Variants of a minibinder against epoxide hydrolase EphG

The target is epoxide hydrolase EphG from Mycobacteriaceae: MTELTQTTTSDNIRVVEGFLNALQDEDFDTVEASFDDNLVYENAGYSRIKGGRRTAALLRRMEGRIGFEVKIHRVAADGSAVLTERTDVLVFGPLRIQFWVCGVFEVRDGRITLWRDYVDAFDMLKGLARGLVGLVIPSLKPTL

The starting binder is: SAEINAKLLKSMKQLAKSIVEIVKFYDGEDPELSEIAKKLEDPESTPKEAEKAAKRLLDFMKALGRNTGFYKFMIIIAKIIIALLRYLKNQ

Nothing here is measured in a laboratory; every structure and every effect on binding is a computed prediction.

1. Problem: The starting binder is our first baseline, and its Ile77, on helix 4, only grazes target Leu125 and Leu128. Is binding lower or higher after changing Ile77 to Lys? Solution: Much lower, by prediction. The mutant has no reliable placement on the target, probably because a charged side chain is costly to bury beside two leucines. The baseline stays.

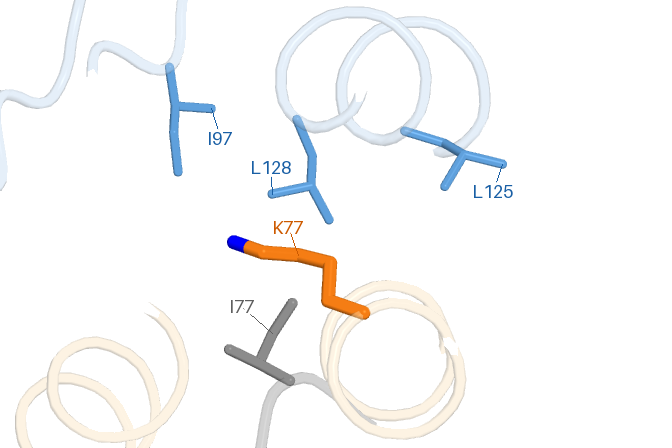
Binder Ile77 to Lys, with the old side chain in gray, the new one in orange, and target Ile97, Leu125 and Leu128 in blue. In every panel, a dashed line is a polar contact in that particular model; only those that persist from model to model count as bonds in the text.

2. Problem: Binder Met12, on helix 1, lightly touches target Leu95 and Leu132. What happens to binding in the Met12 to Glu mutant? Solution: It likely falls sharply, and the change is dropped. No dependable complex emerges. These leucines offer a carboxylate no partner, which suggests that even a light contact needs compatible chemistry.

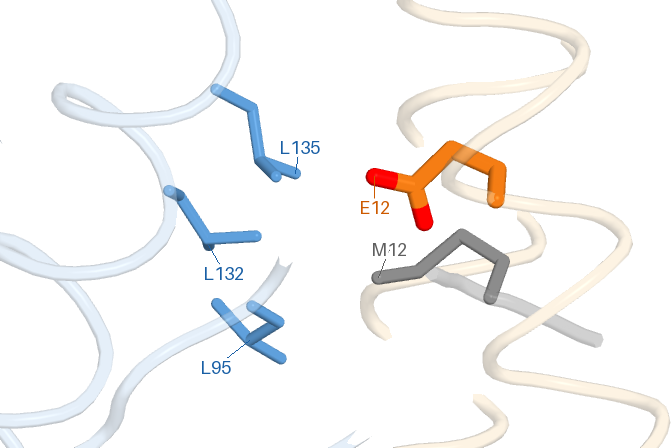
Binder Met12 to Glu, with target Leu95, Leu132 and Leu135.

3. Problem: Binder Leu15 rests against target Phe92. Would changing Leu15 to Trp hurt the binder's grip? Solution: Yes, predicted binding weakens greatly, so Leu stays. The binder's position becomes uncertain. Both residues are hydrophobic, but the broad indole ring may be too large for the space.

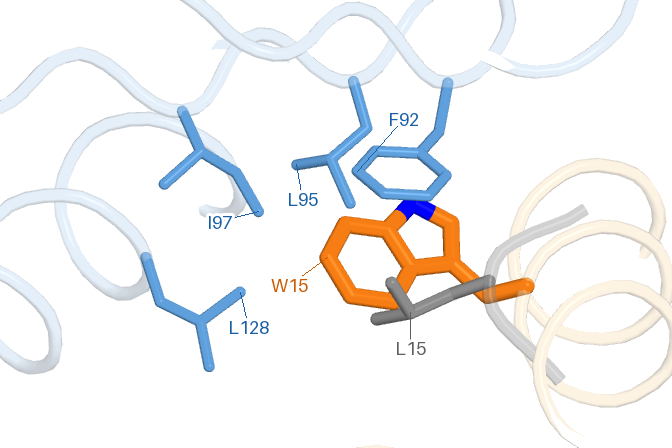
Binder Leu15 to Trp, with target Phe92, Leu95, Ile97 and Leu128.

4. Problem: Thr68, in a binder loop, brushes target Tyr46. How, does Thr68 to Ile change binding? Solution: It severely erodes predicted binding and is discarded. No trustworthy arrangement is found. So faint a contact does not explain the loss, though the hydroxyl might help shape the loop.

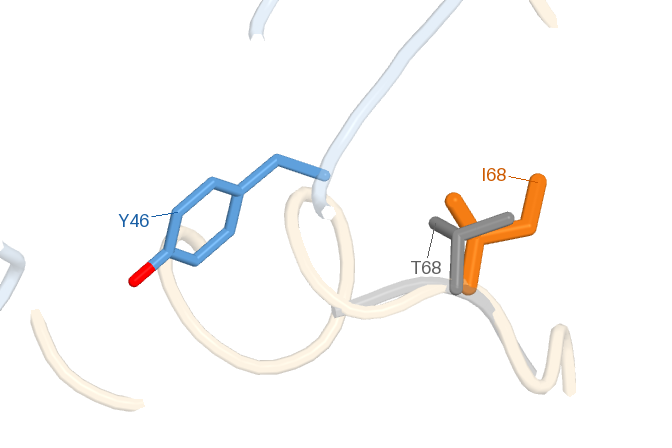
Binder Thr68 to Ile, overlaid on the baseline's pose, with target Tyr46.

5. Problem: Binder Phe25 lies against target Ile49, Arg54 and Leu58. What is the expected binding outcome of Phe25 to His? Solution: Probably much diminished binding, so Phe remains. The mutant cannot be placed with confidence. Histidine is smaller and more polar, and presumably covers this largely nonpolar patch poorly.

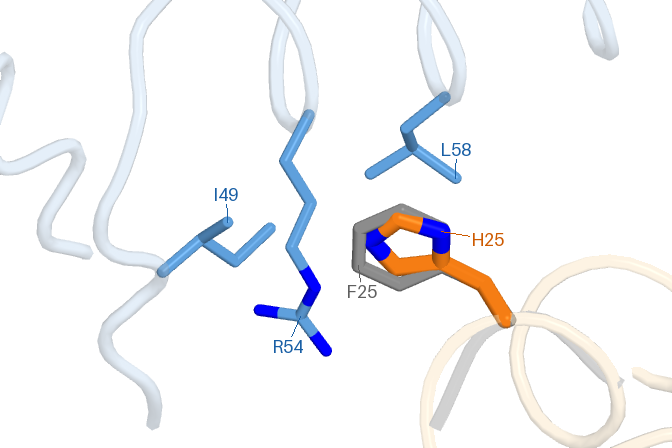
Binder Phe25 to His, overlaid on the baseline's pose, with target Ile49, Arg54 and Leu58.

6. Problem: Binder Lys24 makes no consistent contact with the target. Is binding lower or higher after changing Lys24 to Gln? Solution: Far lower in the prediction, and the baseline stands. The binder has no well-defined position, a result that the contacts do not explain.

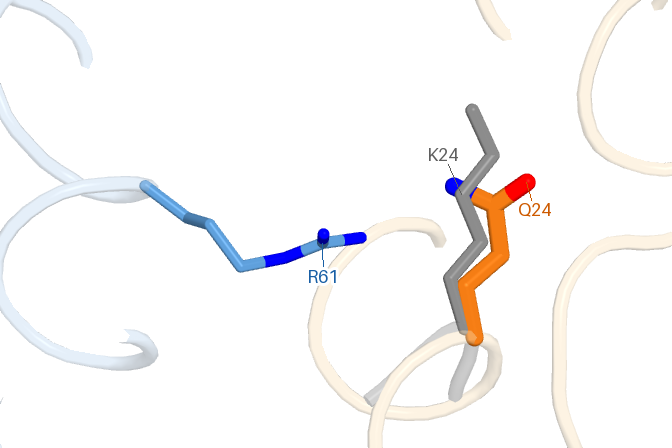
Binder Lys24 to Gln, overlaid on the baseline's pose, with target Arg61.

7. Problem: Binder Lys17, on helix 1, sits near target Arg65, which is also positive. What happens to binding in the Lys17 to Gln mutant? Solution: It likely goes up, and this mutant becomes the baseline. Gln17 just reaches target Arg65, while binder Gln14 gains a hydrogen bond to the backbone of target Gly93. A neutral amide probably relieves repulsion while keeping the position polar.

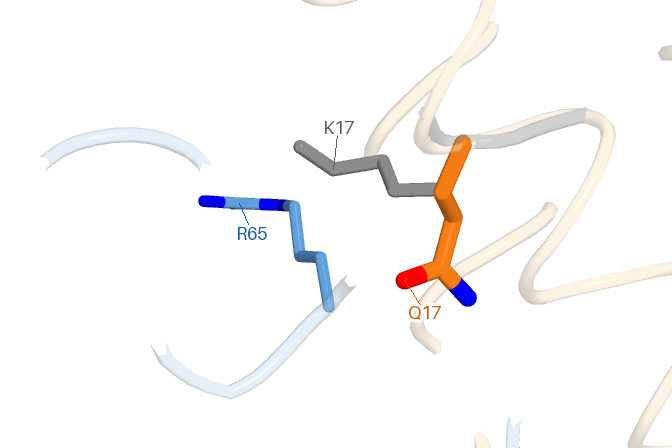
Binder Lys17 to Gln, with target Arg65.

8. Problem: Binder Met12 grazes target Leu95 and Leu132, and binder Tyr26 leans on target Ile49. Would Met12 to Asn together with Tyr26 to Ile hurt the grip? Solution: Yes, binding is predicted to weaken drastically, and neither change is kept. No reliable complex results. A second polar replacement at position 12 echoes the Glu mutant, but the loss of the tyrosine ring may also contribute.

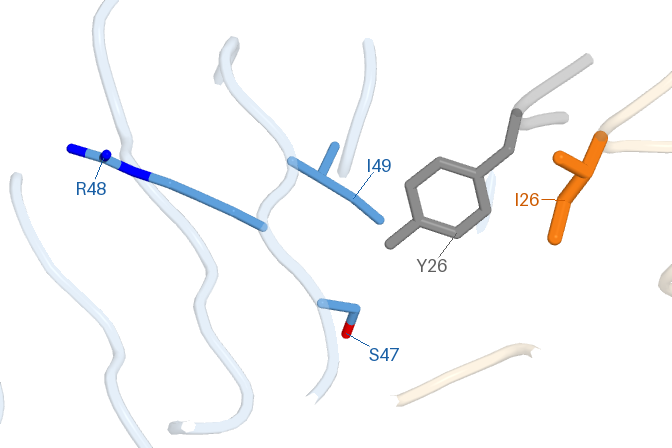
Binder Tyr26 to Ile, with target Ser47, Arg48 and Ile49.

9. Problem: Binder Gln14 hydrogen-bonds to the target backbone at Arg65 and Gly93 and contacts target Phe92. How does Gln14 to Leu change binding? Solution: It boosts predicted binding, giving a new baseline. Leu14 gives up those bonds and nestles against target Arg65 and Phe92. Binder Gln17 now lies along target Arg65 and hydrogen-bonds to it, and binder Leu8 meets target Leu135. Nonpolar packing and these adjustments apparently outweigh the lost bonds.

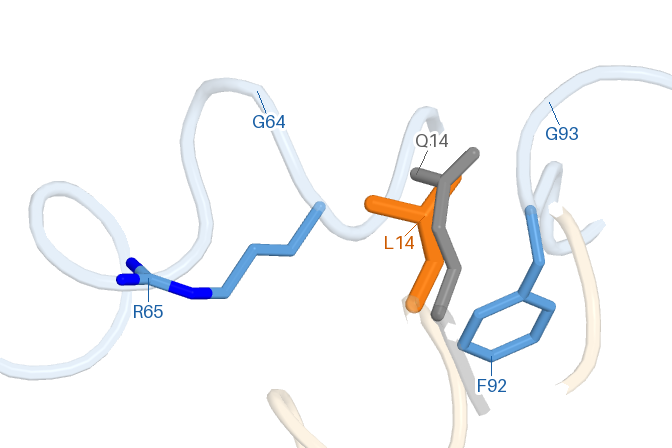
Binder Gln14 to Leu, with target Gly64, Arg65, Phe92 and Gly93.

10. Problem: Binder Ser11 hydrogen-bonds to the backbone of target Phe92 and Leu95 and sits against the latter. What is the expected outcome of Ser11 to Leu? Solution: Probably greatly diminished binding, so Ser stays. The mutant finds no convincing placement. Leucine cannot make the hydroxyl's bonds, and its bulk likely prevents a close approach to the target backbone.

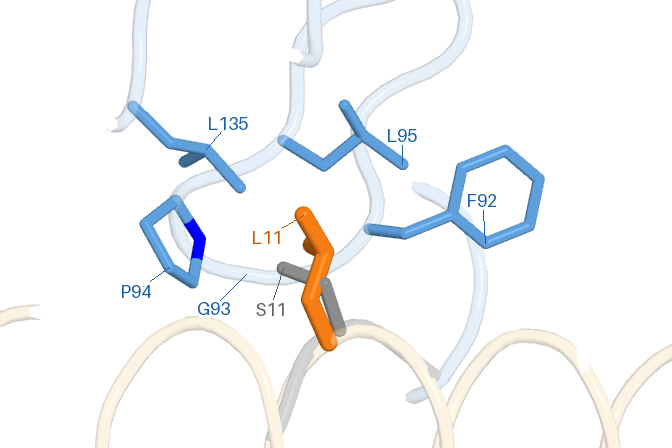
Binder Ser11 to Leu, overlaid on the baseline's pose, with target Phe92, Gly93, Pro94 and Leu95.

11. Problem: Early in helix 1, binder Ile4 contacts target Val136, and binder Lys7 contacts target Pro94. Is binding lower or higher after Ile4 to Leu plus Lys7 to Tyr? Solution: Lower, as modelled, and the baseline is retained. Leu4 reaches target Leu135 as well as Val136, and Tyr7 stays on target Pro94, but binder Leu8 loses its hold on target Leu135. One contact may displace another, though neither change can be singled out.

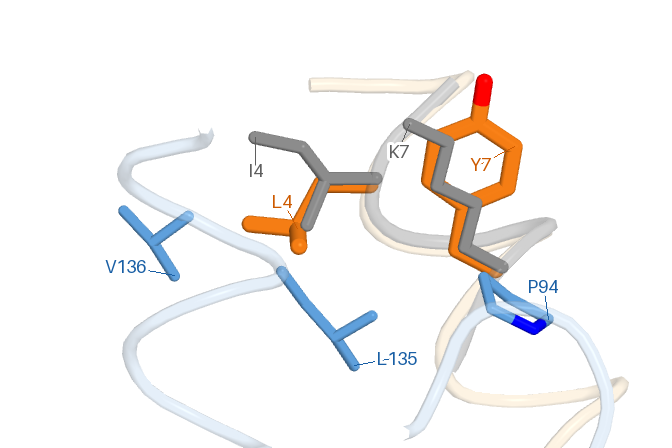
Binder Ile4 to Leu and Lys7 to Tyr, with target Pro94, Leu135 and Val136.

12. Problem: Binder Leu8 rests on target Leu135, while binder Gly69, on helix 4, skims target Tyr46. What happens to binding with Leu8 to Phe and Gly69 to Ile? Solution: It likely stays put, and so does the baseline. Phe8 covers target Leu135 and Val136, and Ile69 presses against target Tyr46. The added contact may be offset by the cost of fitting larger side chains, or the two changes may cancel.

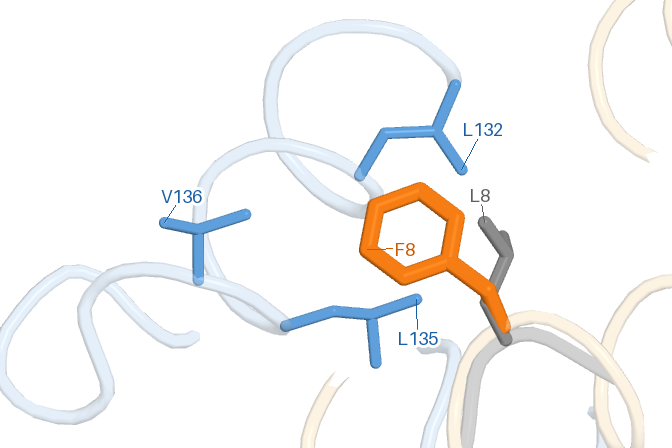
Binder Leu8 to Phe, with target Leu132, Leu135 and Val136.

13. Problem: Binder Leu14 contacts target Arg65 and Phe92. Binder Glu21 forms salt bridges with target Arg61 and Arg65 and lies against target Met62 and Arg65. Would Leu14 to Gln with Glu21 to Asp hurt the grip? Solution: Yes, a large loss is predicted, and both are dropped. Gln14 touches target Phe92 and bonds to the backbone of target Gly93, Asp21 keeps only the bridge to target Arg65, and binder Leu8 leaves target Leu135. Undoing the earlier gain at position 14 probably costs something, and Asp seems too short to serve both arginines.

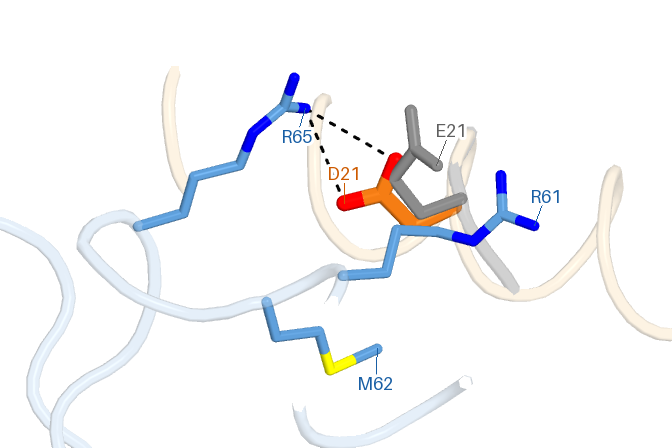
Binder Glu21 to Asp, with target Arg61, Met62 and Arg65.

14. Problem: Binder Leu15 contacts target Phe92, and binder Phe70, on helix 4, contacts target Tyr46 and Ser47. How do Leu15 to Met and Phe70 to Leu together change binding? Solution: They boost computed binding, and both enter the baseline. Met15 stays on target Phe92, while Leu70 keeps target Ser47 and forms a backbone-to-backbone hydrogen bond with target Tyr46. Binder Ser11 and Phe73 gain packing against target Phe92 and Tyr46, respectively. A smaller residue at 70 may let the backbones approach, and flexible Met may fit where Trp did not, but the credit belongs to the pair.

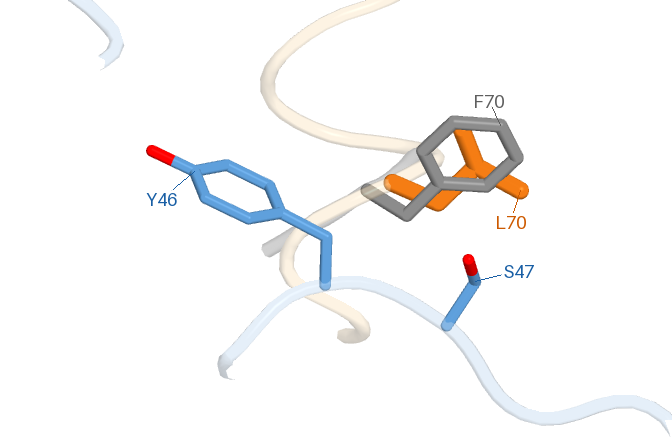
Binder Phe70 to Leu, with target Tyr46 and Ser47.

15. Problem: Binder Lys7 lies across target Pro94. What is the expected binding outcome of Lys7 to Met? Solution: Probably about unchanged, so Lys remains. Met7 touches target Pro94 and Leu135, but binder Lys10 loses its contact with that proline. The gain and the loss plausibly balance.

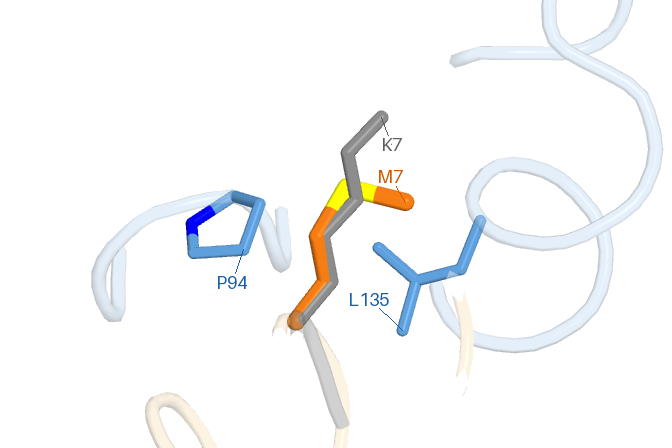
Binder Lys7 to Met, with target Pro94 and Leu135.

16. Problem: Binder Ser11 now fits against target Phe92 and Leu95 and hydrogen-bonds to the backbone of each. Is binding lower or higher after Ser11 to Thr? Solution: Lower, by prediction, and Ser is kept. Thr11 retains only the bond to target Phe92 and the packing against target Leu95. Binder Leu8 and Lys10 also lose target Leu135 and Pro94, respectively. Taken with the Leu mutant, this suggests a site where even one extra methyl group is awkward.

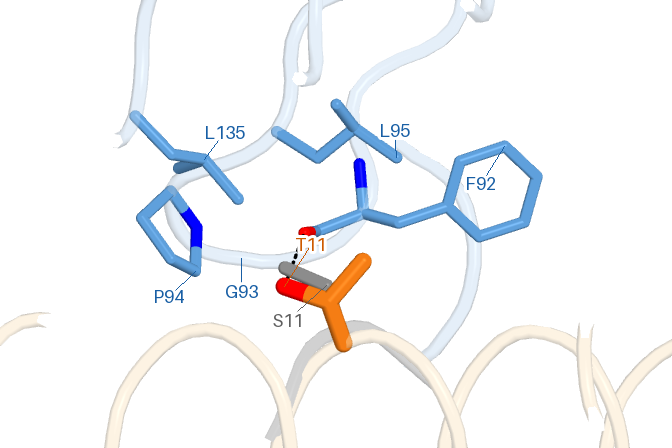
Binder Ser11 to Thr, with target Phe92, Pro94, Leu95 and Leu135.

17. Problem: In this baseline, binder Tyr26 only skims the target strand at Ser47, Arg48 and Ile49. Would Tyr26 to Trp hurt the grip? Solution: No, predicted binding holds roughly steady, and the baseline is unchanged. Trp26 settles against target Arg48 and Ile49, so there seems to be room for a larger ring but little reward for it.

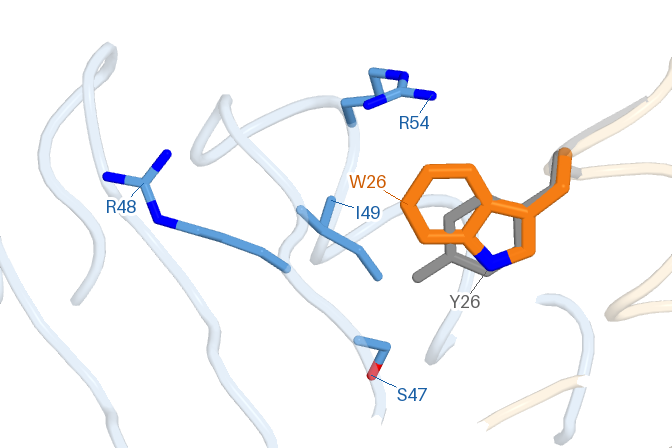
Binder Tyr26 to Trp, with target Ser47, Arg48, Ile49 and Arg54.

18. Problem: Binder Leu8 sits on target Leu135, and binder Leu14 on target Phe92. What happens to binding with Leu8 to Glu and Leu14 to Pro? Solution: It likely drops steeply, and both leucines stay. Glu8 scarcely reaches target Leu135 and Val136, while Pro14 contacts target Arg65 and Phe92. Binder Ser11 loses its packing with target Phe92, and binder Gln17 its hydrogen bond to target Arg65. Proline may distort helix 1, and a charge probably suits the nonpolar patch poorly, but their shares cannot be separated.

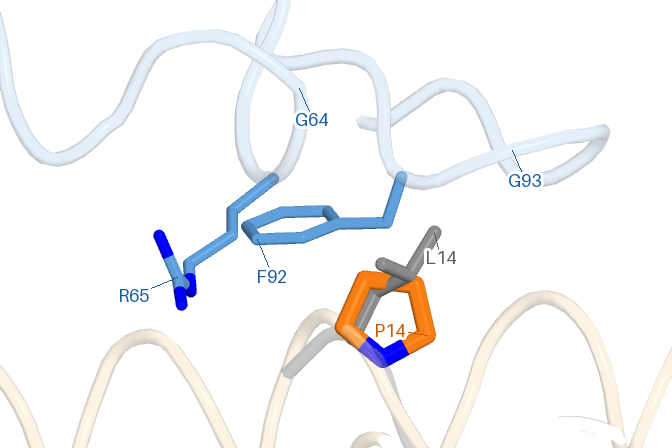
Binder Leu14 to Pro, with target Gly64, Arg65, Phe92 and Gly93.

19. Problem: Binder Lys7 still rests on target Pro94. How does Lys7 to Ala change binding? Solution: It leaves predicted binding essentially as is, and is not carried forward. Ala7 also touches target Pro94. As the Met mutant fares similarly, neither charge nor length appears important here.

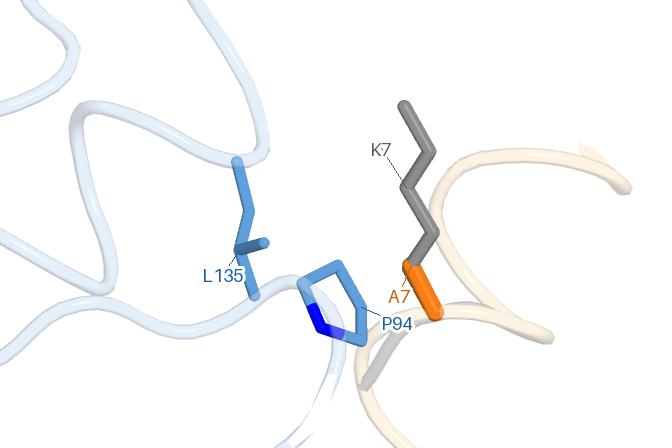
Binder Lys7 to Ala, with target Pro94 and Leu135.

The best design overall is mutant 14, which carries Gln14 to Leu, Leu15 to Met, Lys17 to Gln and Phe70 to Leu. It is predicted to bind far better than the start, with a confidently modelled interface.

Its sequence is: SAEINAKLLKSMKLMAQSIVEIVKFYDGEDPELSEIAKKLEDPESTPKEAEKAAKRLLDFMKALGRNTGLYKFMIIIAKIIIALLRYLKNQ

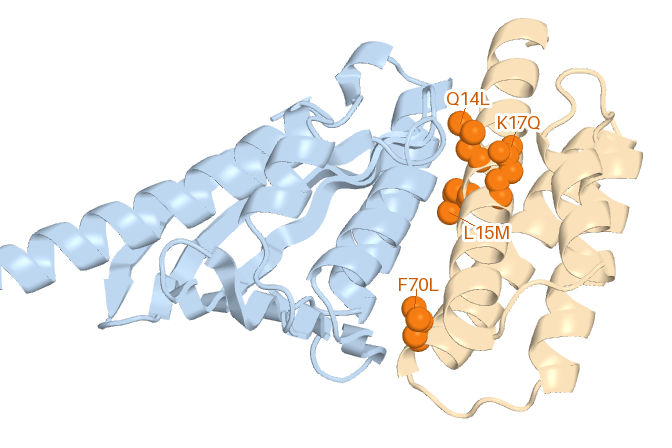
The whole final complex, with the target in pale blue, the binder in pale orange and the side chains that differ from the start as orange spheres.

What, then, does EphG want from a binder? Along binder helix 1, the predictions favor a small Ser11 that bonds to the backbone of target Phe92 and Leu95, with medium-sized nonpolar residues, Leu14 and Met15, around that phenylalanine. Facing target Arg61 and Arg65, they favor a neutral, polar Gln17 and a long, acidic Glu21, and binder Glu41 adds a salt bridge to target Arg65. Hydrophobic contacts flank this center: binder Ile4 and Leu8 meet target Val136 and Leu135, and binder Phe25 covers target Ile49, Arg54 and Leu58.

On binder helix 4, the favored design puts Leu70 and Phe73 beside target Tyr46, and nonpolar Phe73, Ile80 and Leu84 along target Leu125, Leu128 and Leu132. Binder position 7 tolerates Met or Ala, and position 26 tolerates Trp. Elsewhere in the binder, the predictions argue against Glu at 12, Lys at 17 or 77, added bulk at 11, Trp at 15 and His at 25, and, less directly, against proline within helix 1. They also favor keeping binder Lys24 and Thr68, although their contacts do not show why.